# Reshaping a minibinder for a bacterial YCII-related domain-containing protein

Target, a YCII-related domain-containing protein: MLDNLKLARAYAVVILRKNPESTTTDPRPIVWEHGRRNFDLREQGLLNVVLPVRDDSDLAGIGIFNTTPDEARDIMNEDPGVQAGLFTFEVHEARGFPGDGLKPNSRIGAPPAPPSVP

Starting minibinder: MWDRWVRVRITNEEARELFYELMDRLEESGGSDEALFAVMMNLLAQVRRRVKDGEVVEVYIPVEEE

Co-folded model of the target and the binder:
């Protein structure tokens, strides 16, 4: 019997980070073009998952490409944010399992407590 | 409170300027306004790179107004 790892699908995972060496004074036009490009890539079926990250780290996003790692590198080298030096990226081959998907997160449904007012 | 979405028709240029304003407001909030971020992401998803300047797009924005 084959185990689940032998049934895994390969993907190219892109880790996108904020570049601390960036000299960009106004990132808004660059982020606009970067974001529009990502959703265009998703429409094309190349970028299956786009996850912007908004925590306090230098992590800006995670992308899962339906391509080889080399193809994902070529695509990311043309990214407006990478070209402008706003972002850096790294690419990793990763594997998924049969039946994986991004379902709505059912654990967030609990209402949060209201913020305390000072 | 976000209790409904309104579909509006705006040009690509207007969508871009709205995105810039939303980025500024998100920064003012310290990056924590989830509704604001959701509007920004929906805007990007609806205005893909192939939409030319001057073309009209339909975007959804959340409203509280009666």
């Amino acid at each position: 019997m084959l185990d689940n790892l032998k049934l895994a699908r390969a993907y190219a995972v892109v880790i996108l980070r904020k570049n601390p060496e960036s000299t960009t004074t106004d990132p808004r036009p660059i982020v606009w073009e970067h974001g529009r490009r990502n959703f265009d890539l998703r429409e094309q079926g190349l970028l299956n998952v786009v996850l912007p990250v908004r925590d306090d780290s230098d992590l800006a996003g995670i992308g899962i490409f339906n391509t080889t790692p080399d193809e994902a590198r070529d695509i990311m080298n043309e990214d407006p944010g990478v070209q402008a030096g706003l972002f850096t990226f790294e690419v990793h081959e990763a594997r998924g399992f049969p039946g994986d998907g991004l379902k709505p997160n059912s654990r967030i449904g609990a209402p949060p407590a209201p913020p305390s007012v000072p | 409170m976000w209790d409904r979405w309104v579909r509006v028709r705006i040009t690509n240029e207007e969508a871009r300027e709205l995105f810039y304003e939303l980025m500024d407001r998100l920064e003012e909030s310290g990056g924590s306004d989830e509704a604001l971020f959701a509007v920004m992401m929906n805007l990007l998803a609806q205005v893909r790179r192939r939409v030319k300047d001057g073309e009209v797009v339909e975007v959804y924005i959340p409203v509280e107004e009666e």

All structures and binding effects described here came from computational predictions, and none was measured.

## The helix faces near target W32 and P52

The first variant, L43R, replaced a leucine in the binder's helix 2 that only grazed the target's W32. In our computational screen, it was predicted to weaken binding. The arginine found no lasting partner. Binder R48 gained a salt bridge to target D40, while binder E34 lost its bridge to target R54. Extra positive charge may be unwelcome on this arginine-rich target surface.

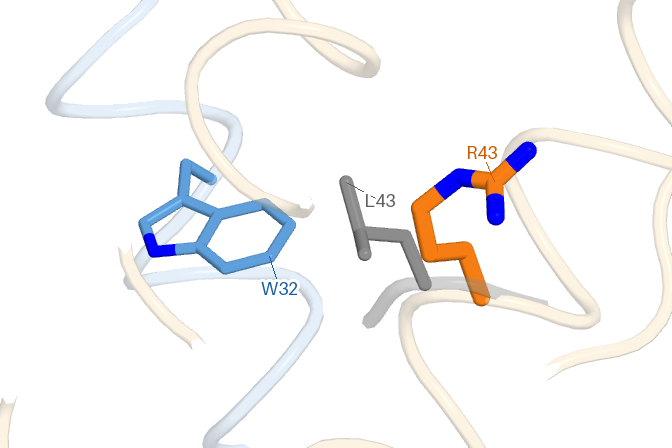
L43R near target W32, with the old side chain in gray, the new one in orange and the target in blue. Dashes in these pictures mark polar contacts in a single prediction; the text follows the consensus of the predictions, so the two can differ.

A15P changed a helix 1 alanine that also lay at the edge of target W32. Relative to the starting design, it was likely to be highly detrimental to binding. No reliable bound arrangement emerged. Proline lacks the backbone NH needed for helical hydrogen bonding and may have distorted the helix.

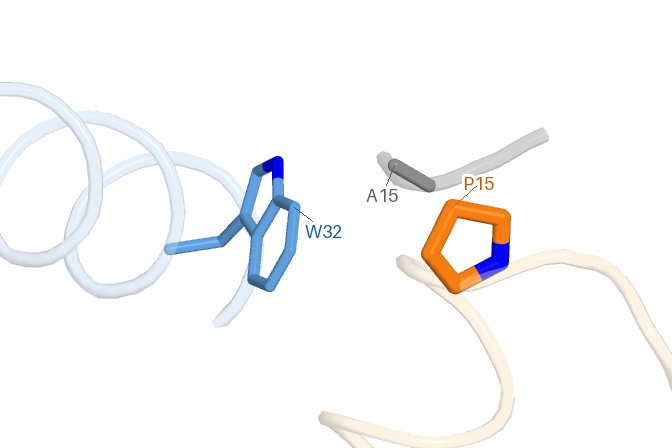
A15P beside target W32.

A15H put histidine in place of the same alanine. Its predicted effect was strongly affinity-reducing, again with no trustworthy placement on the target. Together, these variants suggested that position 15 needs a small residue that favors a helix.

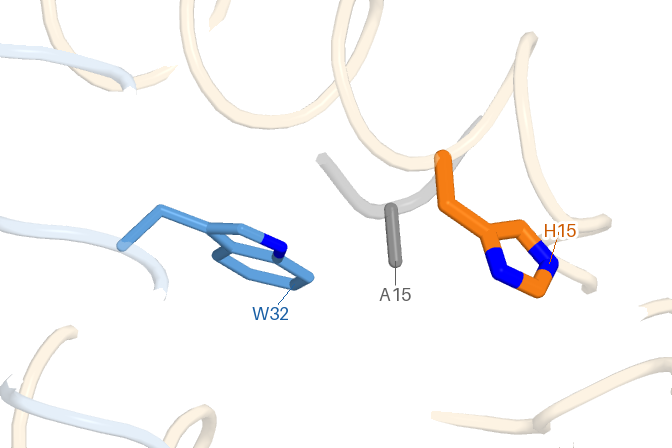
A15H near target W32, with the variant laid onto the earlier design's pose.

F19S removed a helix 1 ring that rested against target V31 and W32. The screen predicted weaker binding. Serine still touched W32 but did not reach V31. Binder M23 picked up contact with W32, and the binder's E34 bridge was lost. A small polar side chain probably covered this hydrophobic patch poorly.

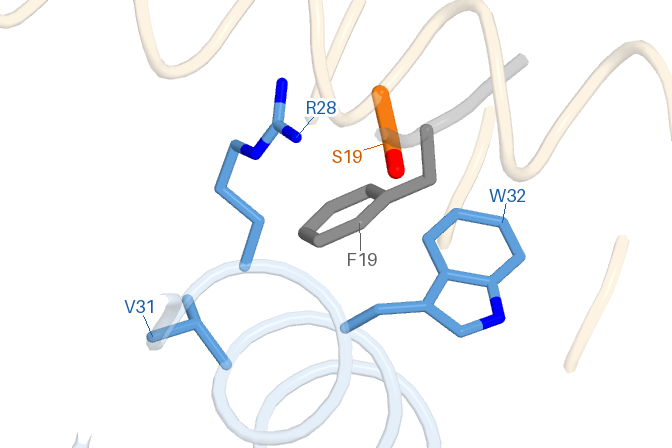
F19S with target R28, V31 and W32.

The next variant combined N12L, in helix 1 and barely within reach of target W32 and R36, with M41H, in helix 2 against target P52. The pair was likely neutral for binding. L12 settled against W32 and R36, H41 kept the P52 contact, and binder L26 met target R54. The binder's E34 bridge disappeared here too, so its loss alone did not seem to explain the earlier setbacks.

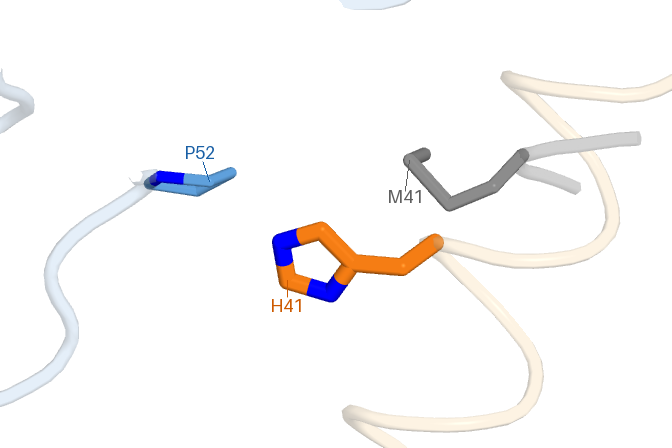
M41H beside target P52.

F19E and M41L altered the binder's ring on target V31 and W32 and its methionine on target P52. The pair was predicted to be strongly affinity-reducing, and the complex could not be modelled with confidence. A carboxylate on the hydrophobic patch was the likelier culprit, given the F19S result, but neither change was tested alone.

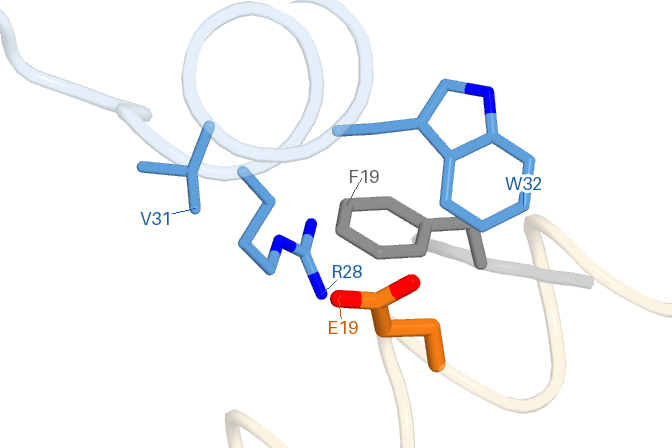
F19E with target R28, V31 and W32.

## The charged flanks at target R54 and R37

G31P changed a loop glycine whose backbone hydrogen-bonded to target R54, and F37D replaced a helix 2 ring lying on target P52 and R54. In the screen, the combination was predicted to weaken binding. P31 touched R54 without the hydrogen bond. D37 formed a salt bridge to R54 but left P52, and the binder's E34 bridge was lost. Elsewhere, binder W2 reached target P111, and the backbone of binder R49 bonded to target D40. These gains apparently did not make up for the missing ring or the stiffer loop.

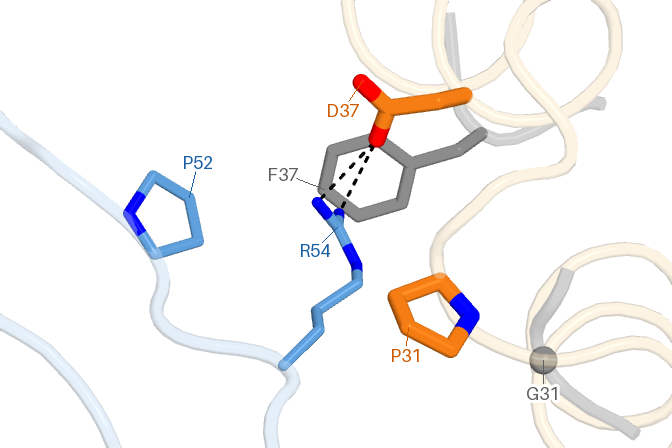
F37D and G31P with target P52 and R54.

R49Q neutralized an arginine in the loop after helix 2, which touched target D40 and sat against the like-charged target R37. It was likely neutral for binding. Glutamine kept contact with both residues, so removing the charge did not seem to be enough for a gain.

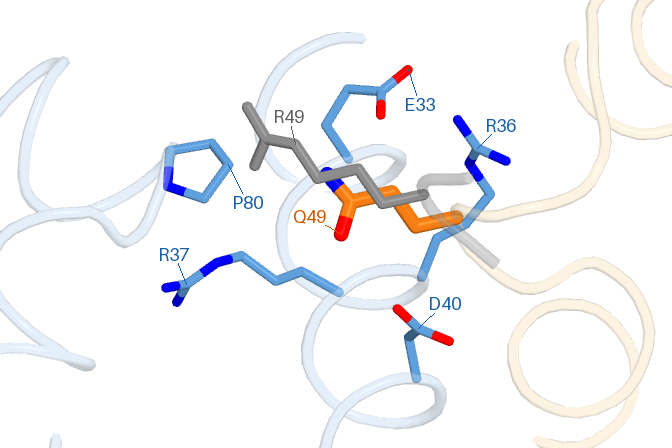
R49Q with target R36, R37 and D40.

M23D replaced a helix 1 methionine resting on target R28 and V31, while F37Y added a hydroxyl to the binder's ring on target P52 and R54. The predicted effect was affinity-reducing. D23 formed salt bridges to R28 and R54 but gave up V31, and Y37 only brushed P52. Binder E27 also paired with R54, while binder G31 and E34 lost their bonds to it. Again, exposed salt bridges seemed a poor trade for nonpolar packing.

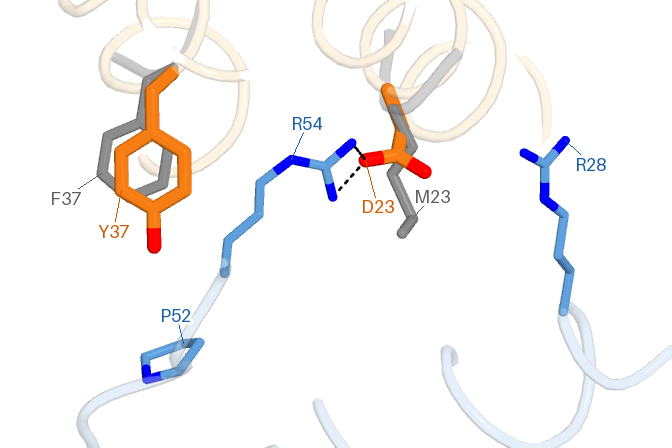
M23D and F37Y with target R28, P52 and R54, with the old binder laid onto the new pose.

## Helix 2 and the turn that follows

M41I and L44T changed the helix 2 residues that lay, respectively, on target P52 and across target W32, G35 and F39. The screen predicted essentially unchanged binding. I41 still met P52, while T44 kept W32 and G35 and exchanged F39 for R36. Binder L26 touched target R54, and the binder's E34 bridge was lost. Compact branched side chains appeared able to preserve most of the fit.

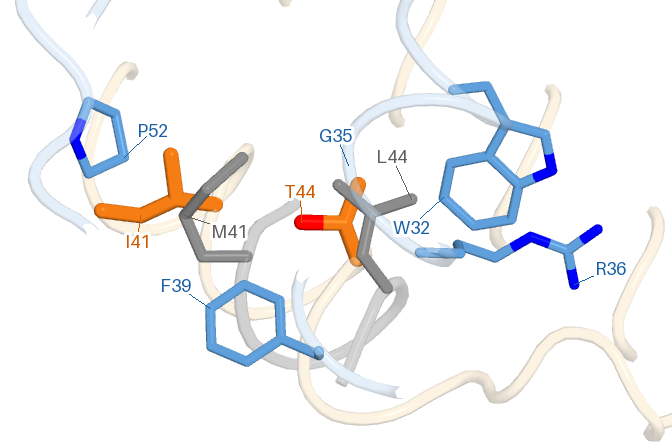
L44T and M41I with target W32, G35, R36, F39 and P52.

A45V enlarged a helix 2 residue on target F39. It came with R48K, at a loop arginine that touched target F39 and D40, formed a salt bridge to target E43 and hydrogen-bonded through its backbone to target R36. The pair was likely neutral for binding. V45 stayed on F39, while K48 kept only the backbone bond and a contact with E43. The arginine's wider reach seemed dispensable.

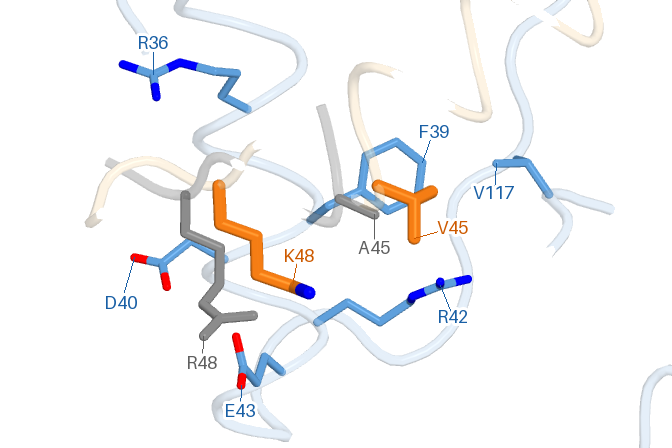
R48K and A45V with target R36, F39, D40 and E43.

R48K was then tried alone on the starting design, still the best design so far. It was predicted to be affinity-neutral. Lysine retained the backbone bond to target R36 and this time the salt bridge to target E43, suggesting that either basic residue could serve.

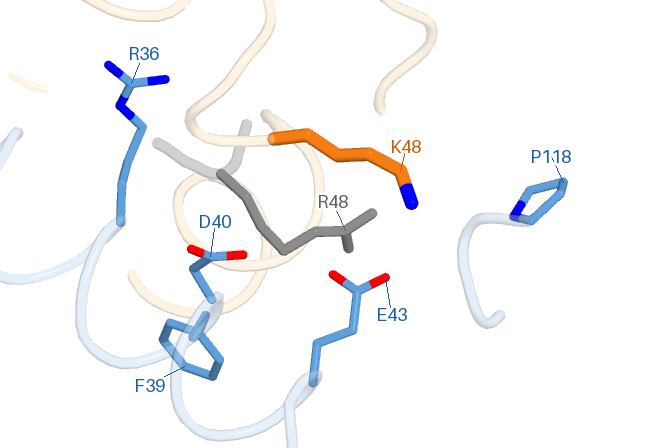
R48K with target R36, F39, D40 and E43.

E34D shortened the helix 2 acid paired with target R54, and V47A trimmed a valine at the end of that helix that rested on target W32 and R36. In the screen, the pair was predicted to strengthen binding, and it became the best design so far. D34 kept the salt bridge. A47 still touched W32 and gained a backbone hydrogen bond to R36, although binder M41 lost target P52. The smaller residue may have let the backbone approach R36, but the separate contributions of the changes were unknown.

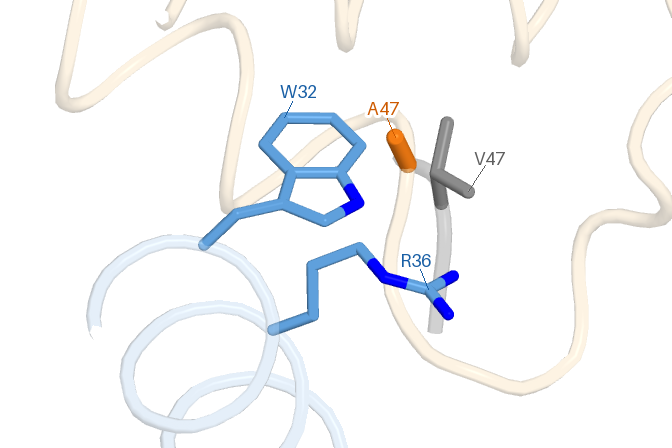
V47A with target W32 and R36.

On this new background, L43K replaced the leucine skimming target W32, and L44F enlarged the one that now spanned target W32, G35, R36 and F39. Relative to the best design so far, the pair was likely to be highly detrimental to binding. K43 touched G35, and F44 retained only F39. Binder Y20 lost W32, and binder W5, in strand 1, lost contacts it had been making with target A113 and P115. The bulky ring may have pried the surfaces apart, though the added positive charge could also have contributed.

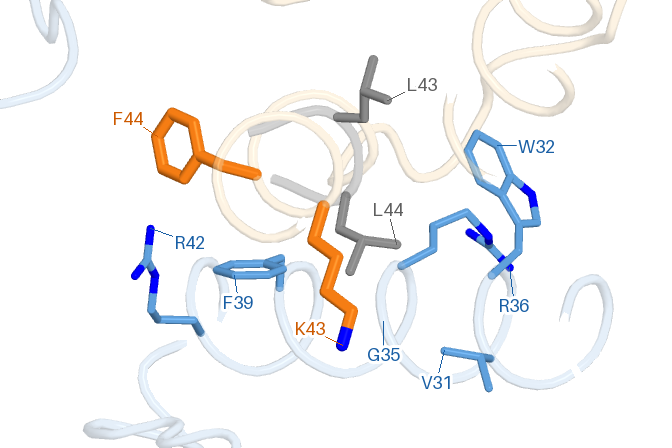
L44F and L43K with target W32, G35, R36 and F39.

L44G removed that same central side chain altogether. Its predicted effect was strongly affinity-reducing. Glycine barely reached target F39, and binder R48 lost packing against target E43, although binder M41 regained target P52. Target G35 has no side chain, so it leaves a hollow that leucine probably filled well and threonine adequately. Glycine would leave it empty and could also loosen the helix.

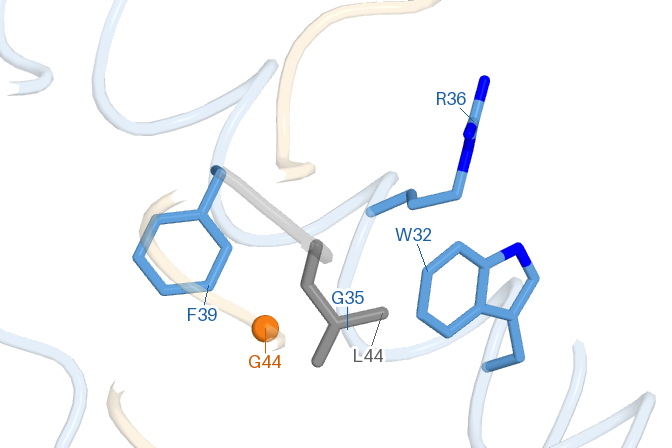
L44G with target W32, G35, R36 and F39.

## The loop along target R36 and D40

R49T returned to the binder's arginine beside target R37 and D40. The screen predicted little change in binding. Threonine touched target R36, R37 and D40 and hydrogen-bonded to D40 through both backbone and side chain, while binder W5 lost its bond to the backbone of target A113. As with glutamine, a neutral polar residue brought no clear advantage.

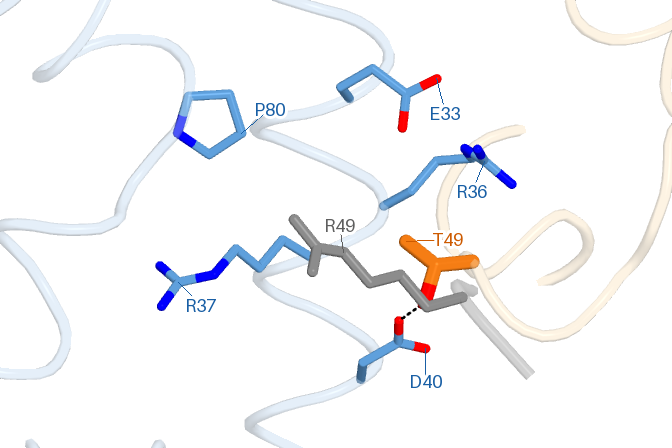
R49T with target R36, R37 and D40.

R49A cut the same arginine back to a methyl group. It was likely beneficial for binding and joined E34D and V47A in the best design so far. Alanine left target R37, stayed against D40 and formed a backbone-to-backbone hydrogen bond with target R36. Since glutamine and threonine had also removed the charge, the gain probably depended on alanine's small size letting the main chains meet.

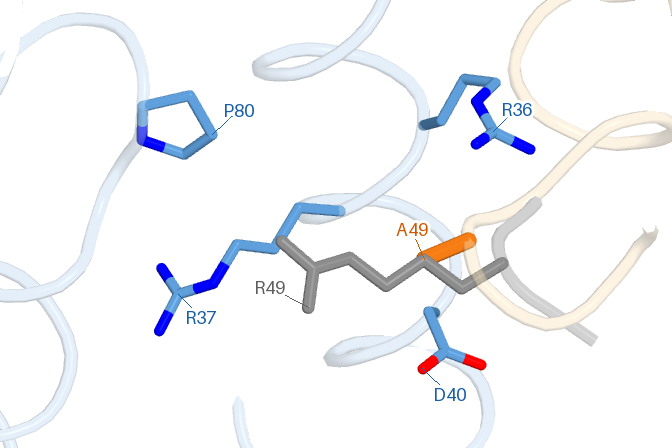
R49A with target R36, R37 and D40.

V51W enlarged a loop valine whose backbone by now hydrogen-bonded to target R36. It was predicted to be affinity-reducing. Tryptophan made only marginal contact with R36, and binder A49 also lost its backbone bond to that residue. The large ring probably shifted the loop without finding a surface of its own.

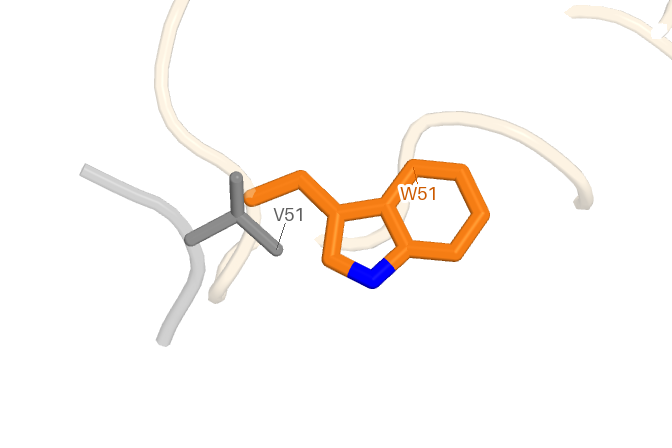
V51W, with no target residue close enough to be drawn.

A49N changed the binder's alanine bonded to the backbone of target R36, and R50Y replaced the neighboring arginine, which formed a salt bridge to target D40. In the screen, the pair was predicted to weaken binding. N49 touched D40 but lacked the backbone bond, Y50 scarcely reached D40, and binder W5 lost packing on target P112. Either the larger residue at 49 or the missing charge at 50 could have been responsible.

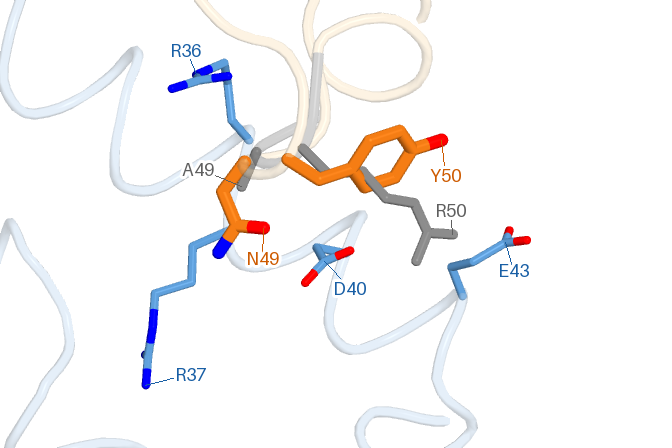
A49N and R50Y with target R36, R37, D40 and E43.

## What this target wants from a binder

The best design overall carried E34D, V47A and R49A. It had a confidently modelled interface and was predicted to bind far better than the starting design.

Final minibinder: MWDRWVRVRITNEEARELFYELMDRLEESGGSDDALFAVMMNLLAQARARVKDGEVVEVYIPVEEE

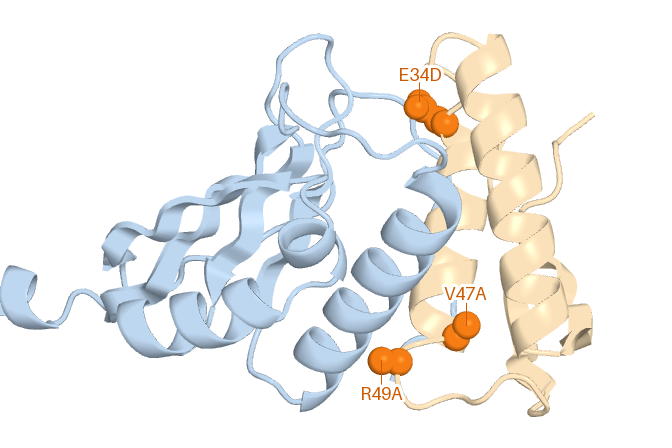
The whole final complex, with the target in pale blue, the binder in pale orange and the side chains that differ from the start as orange spheres.

The predictions favored nonpolar cover over target V31, W32, G35 and F39. This came from a ring at binder position 19, a medium-sized side chain such as leucine at 44, and the packing of binder Y20 and M23. Binder A15 was best left as alanine, whereas position 41 tolerated substitution.

Along target R36, the predictions favored small side chains and backbone hydrogen bonds, with alanine at binder position 49 and, in combination with D34, at 47. Around the rim, the preferred design placed binder D24 and D34 opposite target R28 and R54, arginine at 48 (where lysine also served) opposite target E43, and binder R50 opposite target D40. It also kept binder G31 and F37 against target R54.

The predictions disfavored trading nonpolar packing for extra salt bridges, adding positive charge at binder position 43, emptying or possibly overfilling position 44, and placing a bulky ring at 51, in the loop whose backbone lay against the target.